# Mutating a minibinder against a clostridial DUF1659 protein

The target was a DUF1659 domain-containing protein from an unclassified Clostridium, possibly just one domain of it.

Target sequence: MAVKKLPTSISLSIKVQNGVDSKGDAKFSSKSFSGVRAEANPDDVLAVGHAICEILEKETNGCYLSETSLLTNVEA

Starting binder sequence: MKKSLSEDDALWIVVRFALDMLDFVNEQKEKALESGSEEEVAEELYHYIEHSFDDFRKEHPEVMQSPLARKLWDKFWDIILKKAQ

Predicted complex (target, then binder):
């Protein structure tokens, strides 16, 4: 029968400049905010992520969601 | 034996508060739209949000000592109010 994907946890992650390497290129690290609800409105999550980027006053490289999902079978 | 709150922990607490508030506002506005009471609910939401932000400040003085968390808290005030209107 069919396999279903069920989300079990979601984190909001922002890549933030955290220094430079020996060549002078920007180094990035992640700030992660766990416990985002699966039912959360994605427009709101994005608005929250943008607000975080604005207050950090550092170069950022994207606003990401990390999902962990259960793969399960449905049998008849 | 008081430990200072890390900047990341302070940001997380504010982010969690804002997401919870936004979820509540969405729920109330959806109900108001269904019942045709949008203007009344918007006024009630403004007062609720004002009280909730005041309560947060009183309950989390350690968060309010973080300059970045305060900036984020102020931005969330604007975001949440616009959503409620």
């Amino acid at each position: 029968m069919a396999v279903k994907k069920l989300p079990t946890s979601i984190s909001l992650s922002i890549k933030v400049q955290n220094g430079v390497d020996s060549k002078g290129d920007a180094k990035f690290s992640s700030k992660s905010f766990s416990g985002v609800r699966a039912e959360a409105n994605p427009d709101d999550v994005l608005a929250v992520g943008h607000a975080i980027c604005e207050i950090l006053e550092k170069e950022t490289n994207g606003c990401y969601l990390s999902e962990t999902s259960l793969l399960t079978n449905v049998e008849a | 034996m008081k430990k200072s709150l890390s900047e990341d922990d302070a940001l997380w607490i504010v982010v969690r508060f804002a997401l919870d508030m936004l979820d509540f506002v969405n729920e109330q506005k959806e109900k108001a739209l269904e019942s045709g009471s949008e203007e009344e609910v918007a006024e009630e939401l403004y007062h609720y949000i004002e009280h909730s932000f005041d309560d947060f400040r009183k309950e989390h003085p350690e968060v309010m000592q973080s300059p970045l968390a305060r900036k984020l808290w102020d931005k969330f005030w604007d975001i949440i109010l616009k959503k409620a209107q």

All structures and binding effects described here came from computation, and none was measured.

1. The first mutant changed the binder's Asp23 to Val and Glu27 to Asp, both in helix 1. Asp23 had formed a salt bridge with the target's Arg37 but lay near the like charge of its Asp44; Glu27 had no steady contact. When these mutations were introduced, the predicted complex was tighter. Val23 rested against the target's Arg37, Glu39 and Ala40, while Asp27 stayed off the interface. Shedding a repulsion and gaining nonpolar contact may have outweighed the lost salt bridge, although neither mutation was tested alone. This design became the incumbent, the best so far and the base for further mutation.

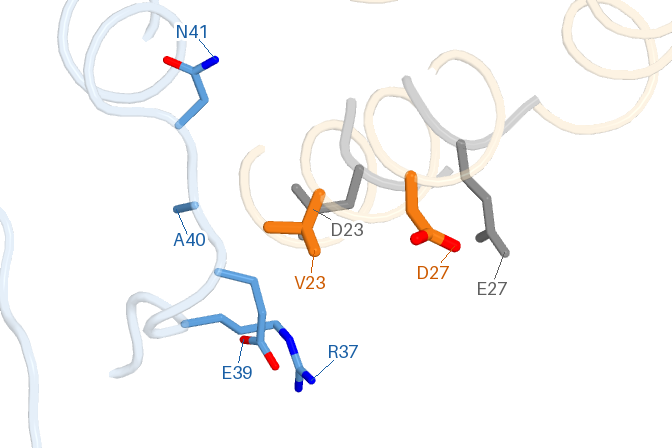
Asp23 to Val and Glu27 to Asp near the target's Arg37, Glu39, Ala40 and Asn41, with old side chains in gray, new ones in orange and target residues in blue. In every panel, a dashed line is a polar contact in that particular model; only those that persist from model to model count as bonds in the text.

2. Next came Val15 to Ala, Val23 to Thr and Lys71 to Asp. Val15 had touched the target's Phe33 and Ile52, Val23 its loop around Glu39, and Lys71, in helix 4, its Ile55. Together they gave a decline in predicted binding. All three replacements only grazed the target. Smaller or more polar side chains probably covered these surfaces less well, but the blame could not be divided among them.

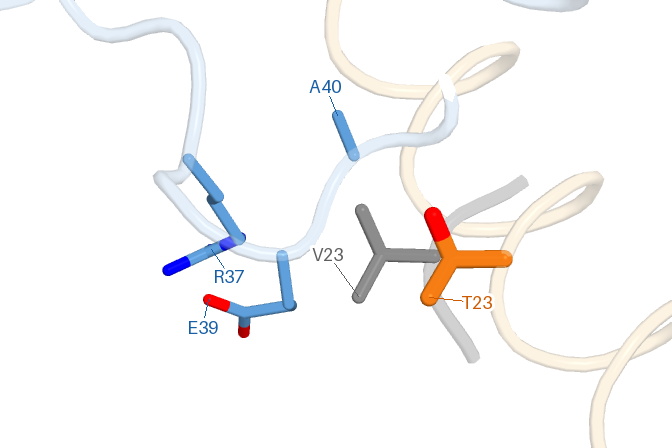
Val23 to Thr beside the target's Arg37, Glu39 and Ala40.

3. This mutant changed Asn26 to Leu, replacing a helix 1 residue that had hydrogen-bonded to the target's Asp44. Carrying it, the binder was predicted to be about as strong as the incumbent. Leu26 leaned on the target's Asn41 instead. Either the new contact made up for the hydrogen bond or that bond had been worth little. As with every tie, the incumbent was kept.

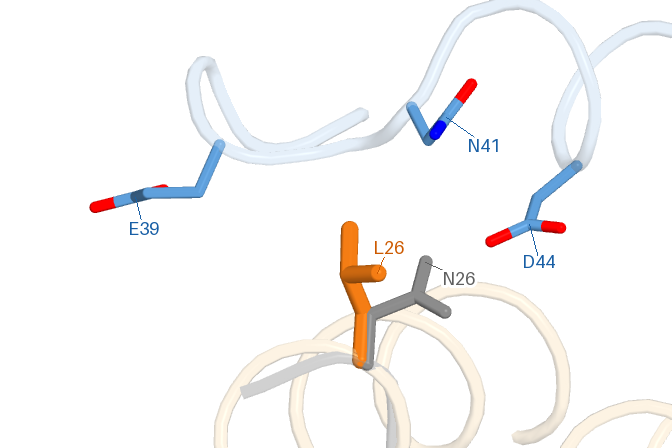
Asn26 to Leu near the target's Glu39, Asn41 and Asp44.

4. Trp77 to Lys altered a helix 4 position that had no steady contact with the target. With this mutation, the modelled complex was essentially no tighter or weaker. Lys77 also stayed clear of the target, which probably explained why so drastic a change in chemistry mattered so little.

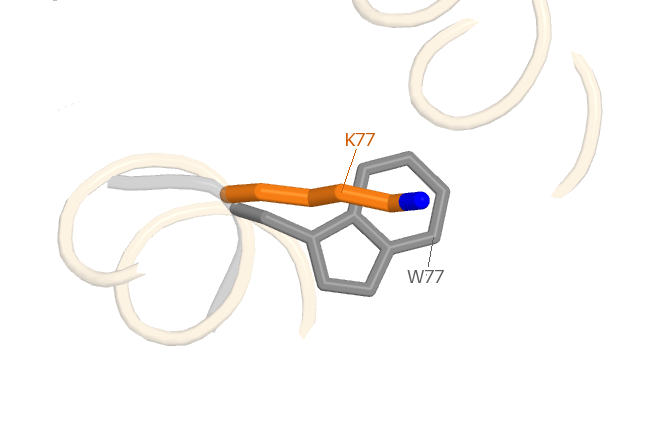
Trp77 to Lys, with no target residue close enough to be drawn.

5. Leu22 to Ile rearranged a helix 1 side chain that had lain against the target's Asp44. The result was a drop in computed binding, and the mutation was discarded. Ile22 still reached Asp44, but the binder's Arg16 no longer pressed against the target's Gly35, and Asn26 lost its hydrogen bond. Isoleucine branches closer to the backbone than leucine and may have nudged the helix out of position.

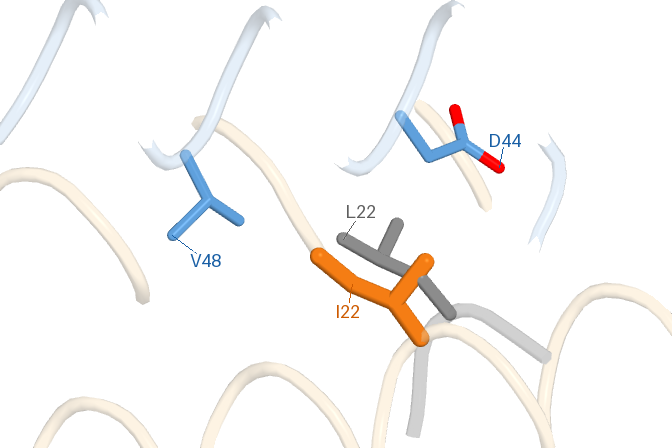
Leu22 to Ile beside the target's Asp44 and Val48.

6. Val15 to Lys was paired with Leu68 to Tyr. Val15 had sat against the target's Phe33 and Ile52, and Leu68, in helix 4, against its Ile55. With both mutations, the binder was expected to be weaker than the incumbent, which stayed in place. Each new residue kept those partners, and Lys15 even added a hydrogen bond to the backbone of the target's Ser34. Burying a charge among nonpolar residues could have cost more than that bond repaid, though the tyrosine could not be ruled out.

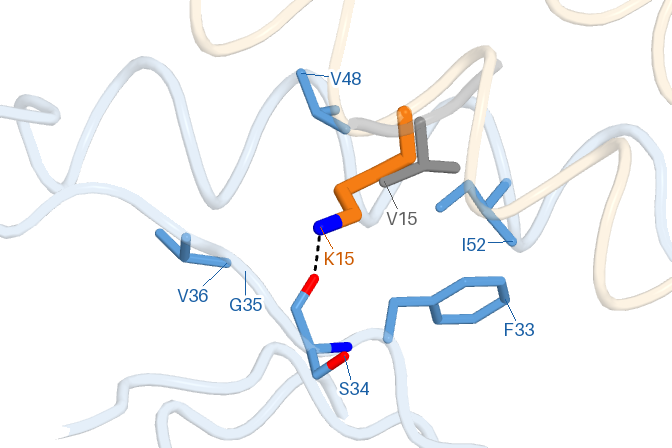
Val15 to Lys among the target's Phe33, Ser34, Val48 and Ile52.

7. This mutant combined Leu11 to Met, Trp12 to Gln and Leu68 to Lys. Leu11 had only brushed the target's Phe33 and Ile55, Trp12 had contacted Phe33 and hydrogen-bonded to Ser34, and Leu68 had touched Ile55. When all three were introduced, the modelled complex was tighter. Met11 settled against the target's Lys31, Phe33 and Ile55. Gln12 kept the Phe33 contact and hydrogen-bonded to the backbone of Ser32 and Ser34. Lys68 still reached Ile55, although the binder's Lys71 drew away from it. Flexible methionine plausibly filled its space better, and glutamine's amide, which both donates and accepts hydrogen bonds, suited an exposed strand edge. The mutations were carried forward together, their separate contributions unknown.

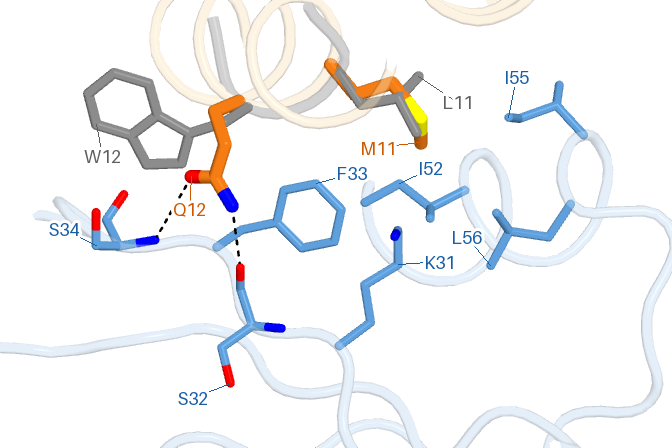
Trp12 to Gln and Leu11 to Met near the target's Lys31, Ser32, Phe33, Ser34 and Ile55.

8. Met1 to Ser changed the binder's N-terminal residue, which had made no steady contact with the target. It brought an improvement in predicted binding, and the mutant became the incumbent. Ser1 was no more engaged than Met1, so the contacts did not explain the gain.

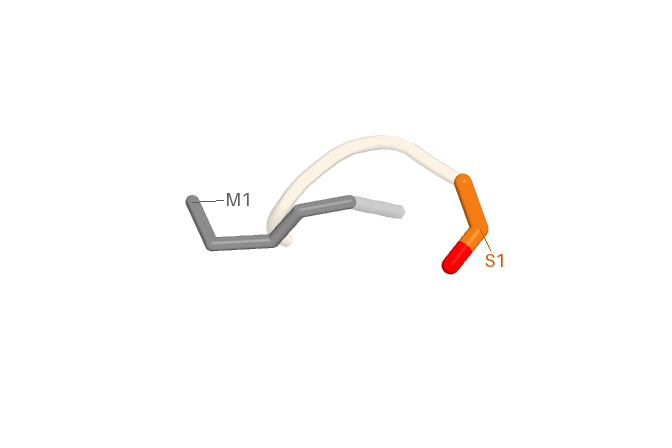
Met1 to Ser, with no target residue close enough to be drawn.

9. Arg16 to Ile replaced a helix 1 residue that had touched the target's Gly35 and hydrogen-bonded to its backbone. Carrying this mutation, the binder was computed to be on a par with the incumbent. Ile16 lay along the target's Ser34, Gly35 and Val36, and the binder's Leu19 and Asp20 gained contact with Val36 and Arg37, respectively. However, Gln12 lost its bond to the target's Ser32. Hydrogen bonds seemed to have been traded evenly for packing.

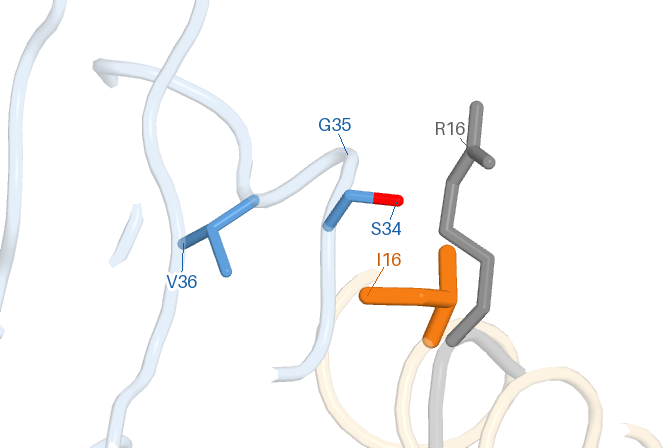
Arg16 to Ile beside the target's Ser34, Gly35 and Val36.

10. Val15 to Thr came with Lys82 to Ala. Val15 had contacted the target's Phe33 and Ile52, whereas Lys82, in helix 4, had no steady partner. With the pair introduced, the predicted complex was about as tight as before. Thr15 kept Phe33 but lost Ile52, and Ala82 stayed off the interface. Threonine has nearly the shape of valine, which may have made it an adequate substitute.

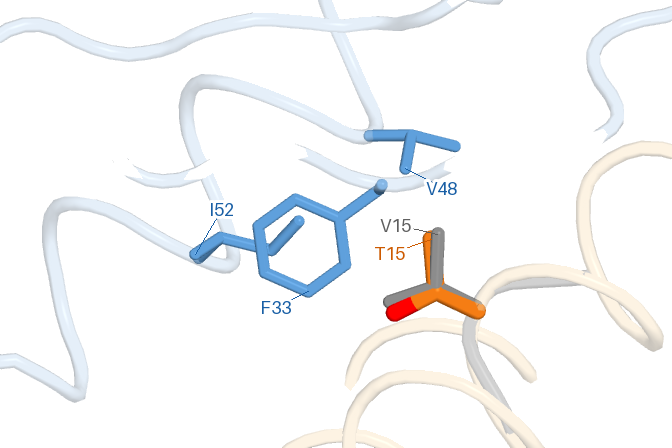
Val15 to Thr near the target's Phe33, Val48 and Ile52.

11. Arg16 to Ile was combined with Asn26 to Ser and Ile80 to Ala. In the incumbent, Arg16 bonded to the target's Gly35, Asn26 now only skimmed its Asn41 and Asp44, and Ile80 had no steady contact. The set produced no real shift in computed binding. Ile16 repeated the trade seen in mutant 9, Ser26 hydrogen-bonded to Asp44, and Ala80 remained uninvolved. The binder's Lys71 regained the target's Ile55 as Met11 lost it. Gains and losses apparently cancelled.

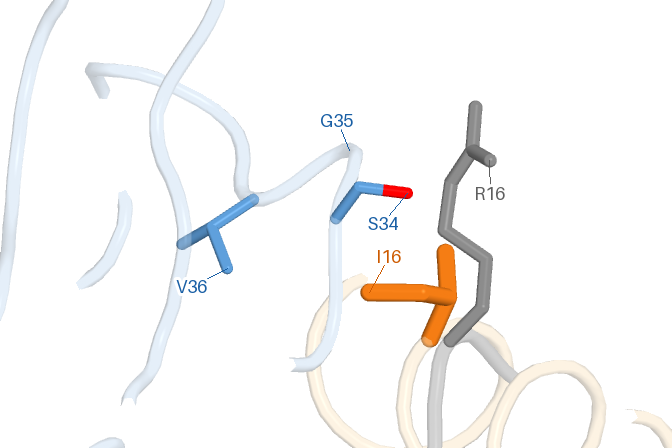
Arg16 to Ile with the target's Ser34, Gly35 and Val36.

12. Here Arg16 to Ile was joined by Lys82 to Ala, removing the arginine's bond to the target's Gly35 and a lysine with no steady partner. So changed, the binder was predicted to match the incumbent. Ile16 again covered the target's Ser34 to Val36, and Ala82 made no steady contact. Gln12 moved closer to Ser34 but lost Ser32, and Met11 lost Ile55. Isoleucine again seemed to redistribute contacts without adding to their worth.

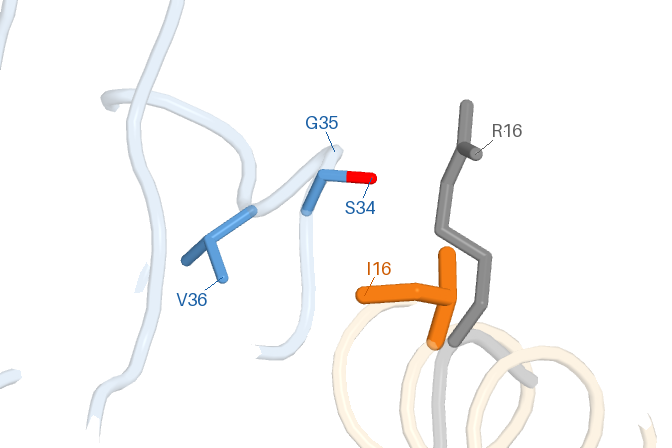
Arg16 to Ile alongside the target's Ser34, Gly35 and Val36.

13. Helix 4 received Lys68 to Met, Lys71 to Arg and Leu72 to Ala. Lys68 had touched the target's Ile55, Lys71 had grazed Ile55 and Glu57, and Leu72 had nestled among Ala51, Ile52 and Ile55. When these mutations were introduced, the modelled complex was about equally tight. Met68 reached Ile55 and Leu56, while Arg71 lay against Ile55 and formed a salt bridge with Glu57. Ala72 kept only a faint touch on Ile55, and the binder's Met11 shifted from Phe33 and Ile55 to Ile52. The new contacts may have compensated for the missing leucine, so the tie did not show that Leu72 was dispensable.

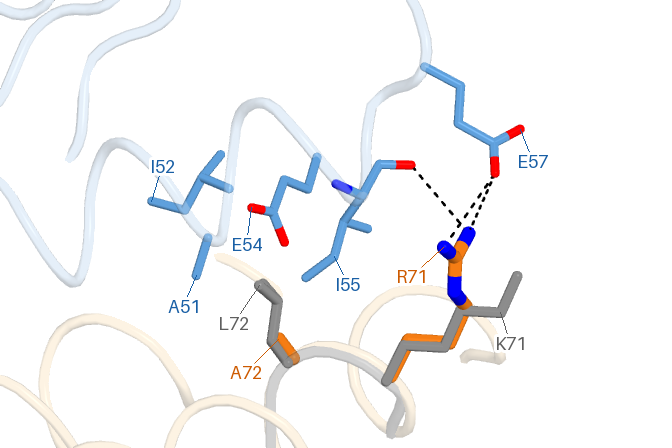
Lys71 to Arg and Leu72 to Ala near the target's Ala51, Ile52, Glu54, Ile55 and Glu57.

14. This mutant changed the binder's Ser35 to Leu, in helix 1, and its own Glu39 to Arg, in helix 2. Neither original residue had steadily touched the target. The pair left predicted binding about where it was. The replacements also stayed off the interface, probably too distant for even a charge reversal to matter.

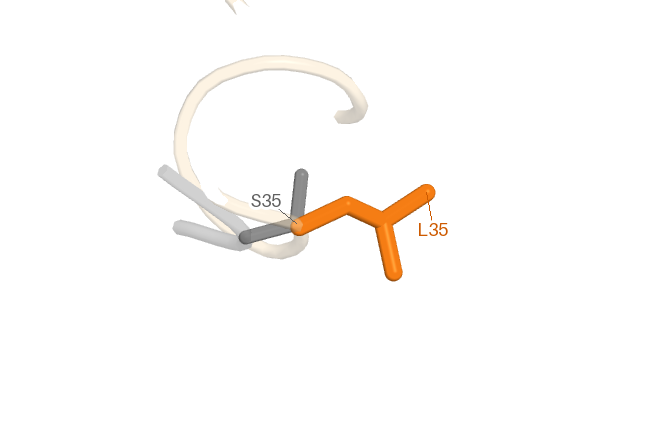
Ser35 to Leu in the binder, with no target residue close enough to be drawn.

15. Val15 to Thr was tested alone, at the position facing the target's Phe33 and Ile52. Carrying it, the binder was expected to be about as strong as the incumbent. Thr15 again held only Phe33. This isolated result suggested that the site could accept a hydroxyl on a side chain of valine's size.

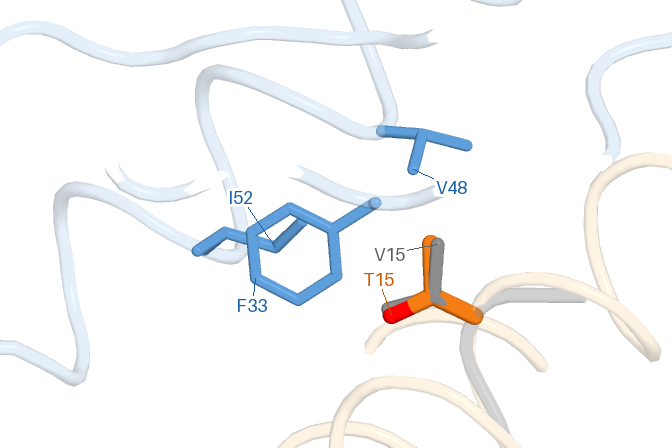
Val15 to Thr beside the target's Phe33, Val48 and Ile52.

16. Lys2 to Asn accompanied Val15 to Thr. Lys2, in the N-terminal loop, had no steady partner, while Val15 had touched the target's Phe33 and Ile52. With both introduced, the computed complex was much the same in strength. Thr15 behaved as before and Asn2 stayed off the target, so the loop mutation appeared to add nothing.

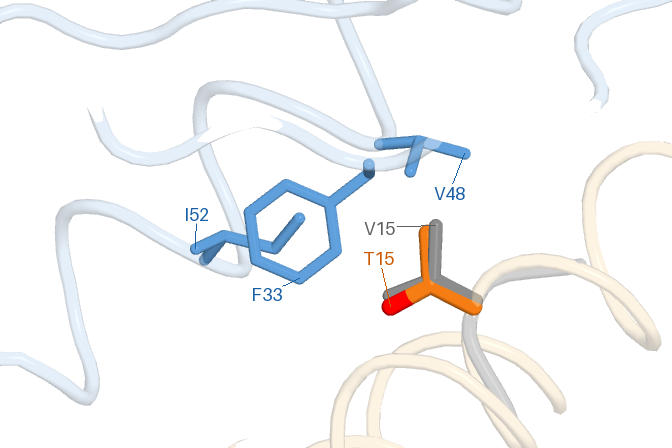
Val15 to Thr facing the target's Phe33, Val48 and Ile52.

17. Val15 to Thr was combined with the binder's Leu33 to Ala and Ile80 to Ala. Of the old residues, only Val15 had steadily touched the target, at Phe33 and Ile52. There was no clear shift in predicted binding. Thr15 retained Phe33, and both alanines remained outside the interface, presumably why trimming those side chains was tolerated.

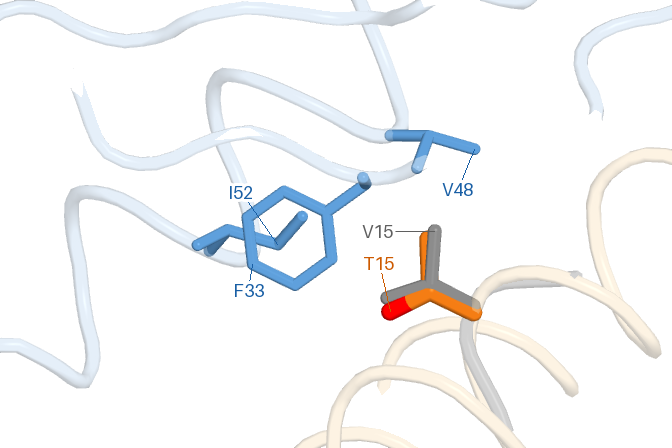
Val15 to Thr with the target's Phe33, Val48 and Ile52.

18. Met11 to Arg was paired with Leu22 to Tyr. Met11 had lain against the target's Lys31, Phe33 and Ile55, and Leu22 against its Asp44. Carrying these mutations, the binder was predicted to be weaker than the incumbent. Arg11 gave up methionine's packing and placed a positive charge near Lys31. Tyr22 contacted Asp44 and Val48, while the binder's Lys75 lost its contact with the target's Ile55. Repulsion and lost packing made the arginine the likelier cause, though it was not tested alone.

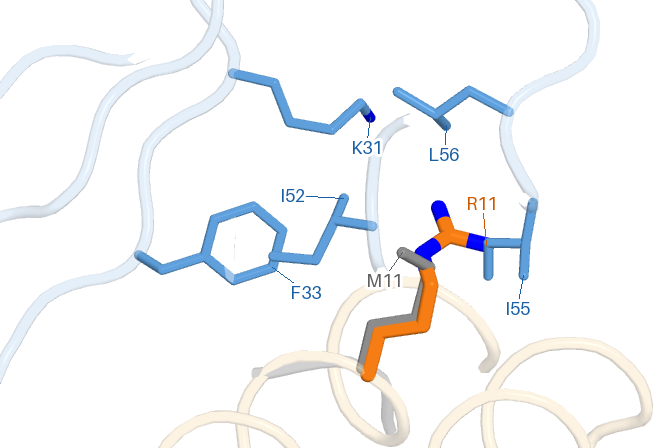
Met11 to Arg near the target's Lys31, Phe33, Ile52, Ile55 and Leu56.

The best design overall was mutant 8, which carried Met1 to Ser, Leu11 to Met, Trp12 to Gln, Asp23 to Val, Glu27 to Asp and Leu68 to Lys. It was predicted to bind far better than the starting design, and its interface was modelled with confidence.

Final binder sequence: SKKSLSEDDAMQIVVRFALDMLVFVNDQKEKALESGSEEEVAEELYHYIEHSFDDFRKEHPEVMQSPKARKLWDKFWDIILKKAQ

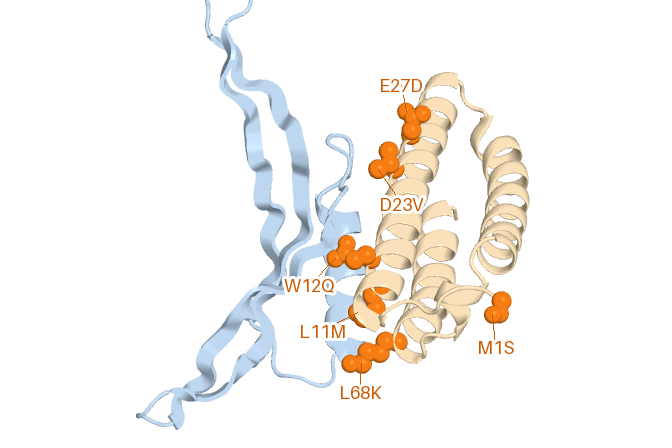
The whole final complex, with the target in pale blue, the binder in pale orange and the side chains that differ from the start as orange spheres.

Overall, the predictions favored nonpolar cover for the target's Phe33 and its helical face from Val45 to Ile55. The binder supplied this through Met11, Val15 and Leu19 in helix 1 and Leu72, Phe76 and Ile79 in helix 4. Position 15 accepted Val or Thr, Leu outperformed Ile at 22, and the favored designs had Val at 23 against the target's loop from Arg37 to Ala40.

Around that core, the best model used polar partners: Gln12 for the backbone of the target's Ser32 and Ser34, and Arg16 for that of Gly35, although Ile served about equally at 16. Salt bridges joined the binder's Asp8, Lys75 and Lys83 to the target's Lys31, Glu54 and Asp44, respectively, but none was tested by mutation. Positions 26 and 68 appeared tolerant, as did most positions off the interface.

The choices to avoid, inferred from mutants with several mutations, were a positive charge at 11 or 15, an acid at 23 near the target's Asp44, and shrinking the side chain at 15 while also weakening contacts at 23 and 71.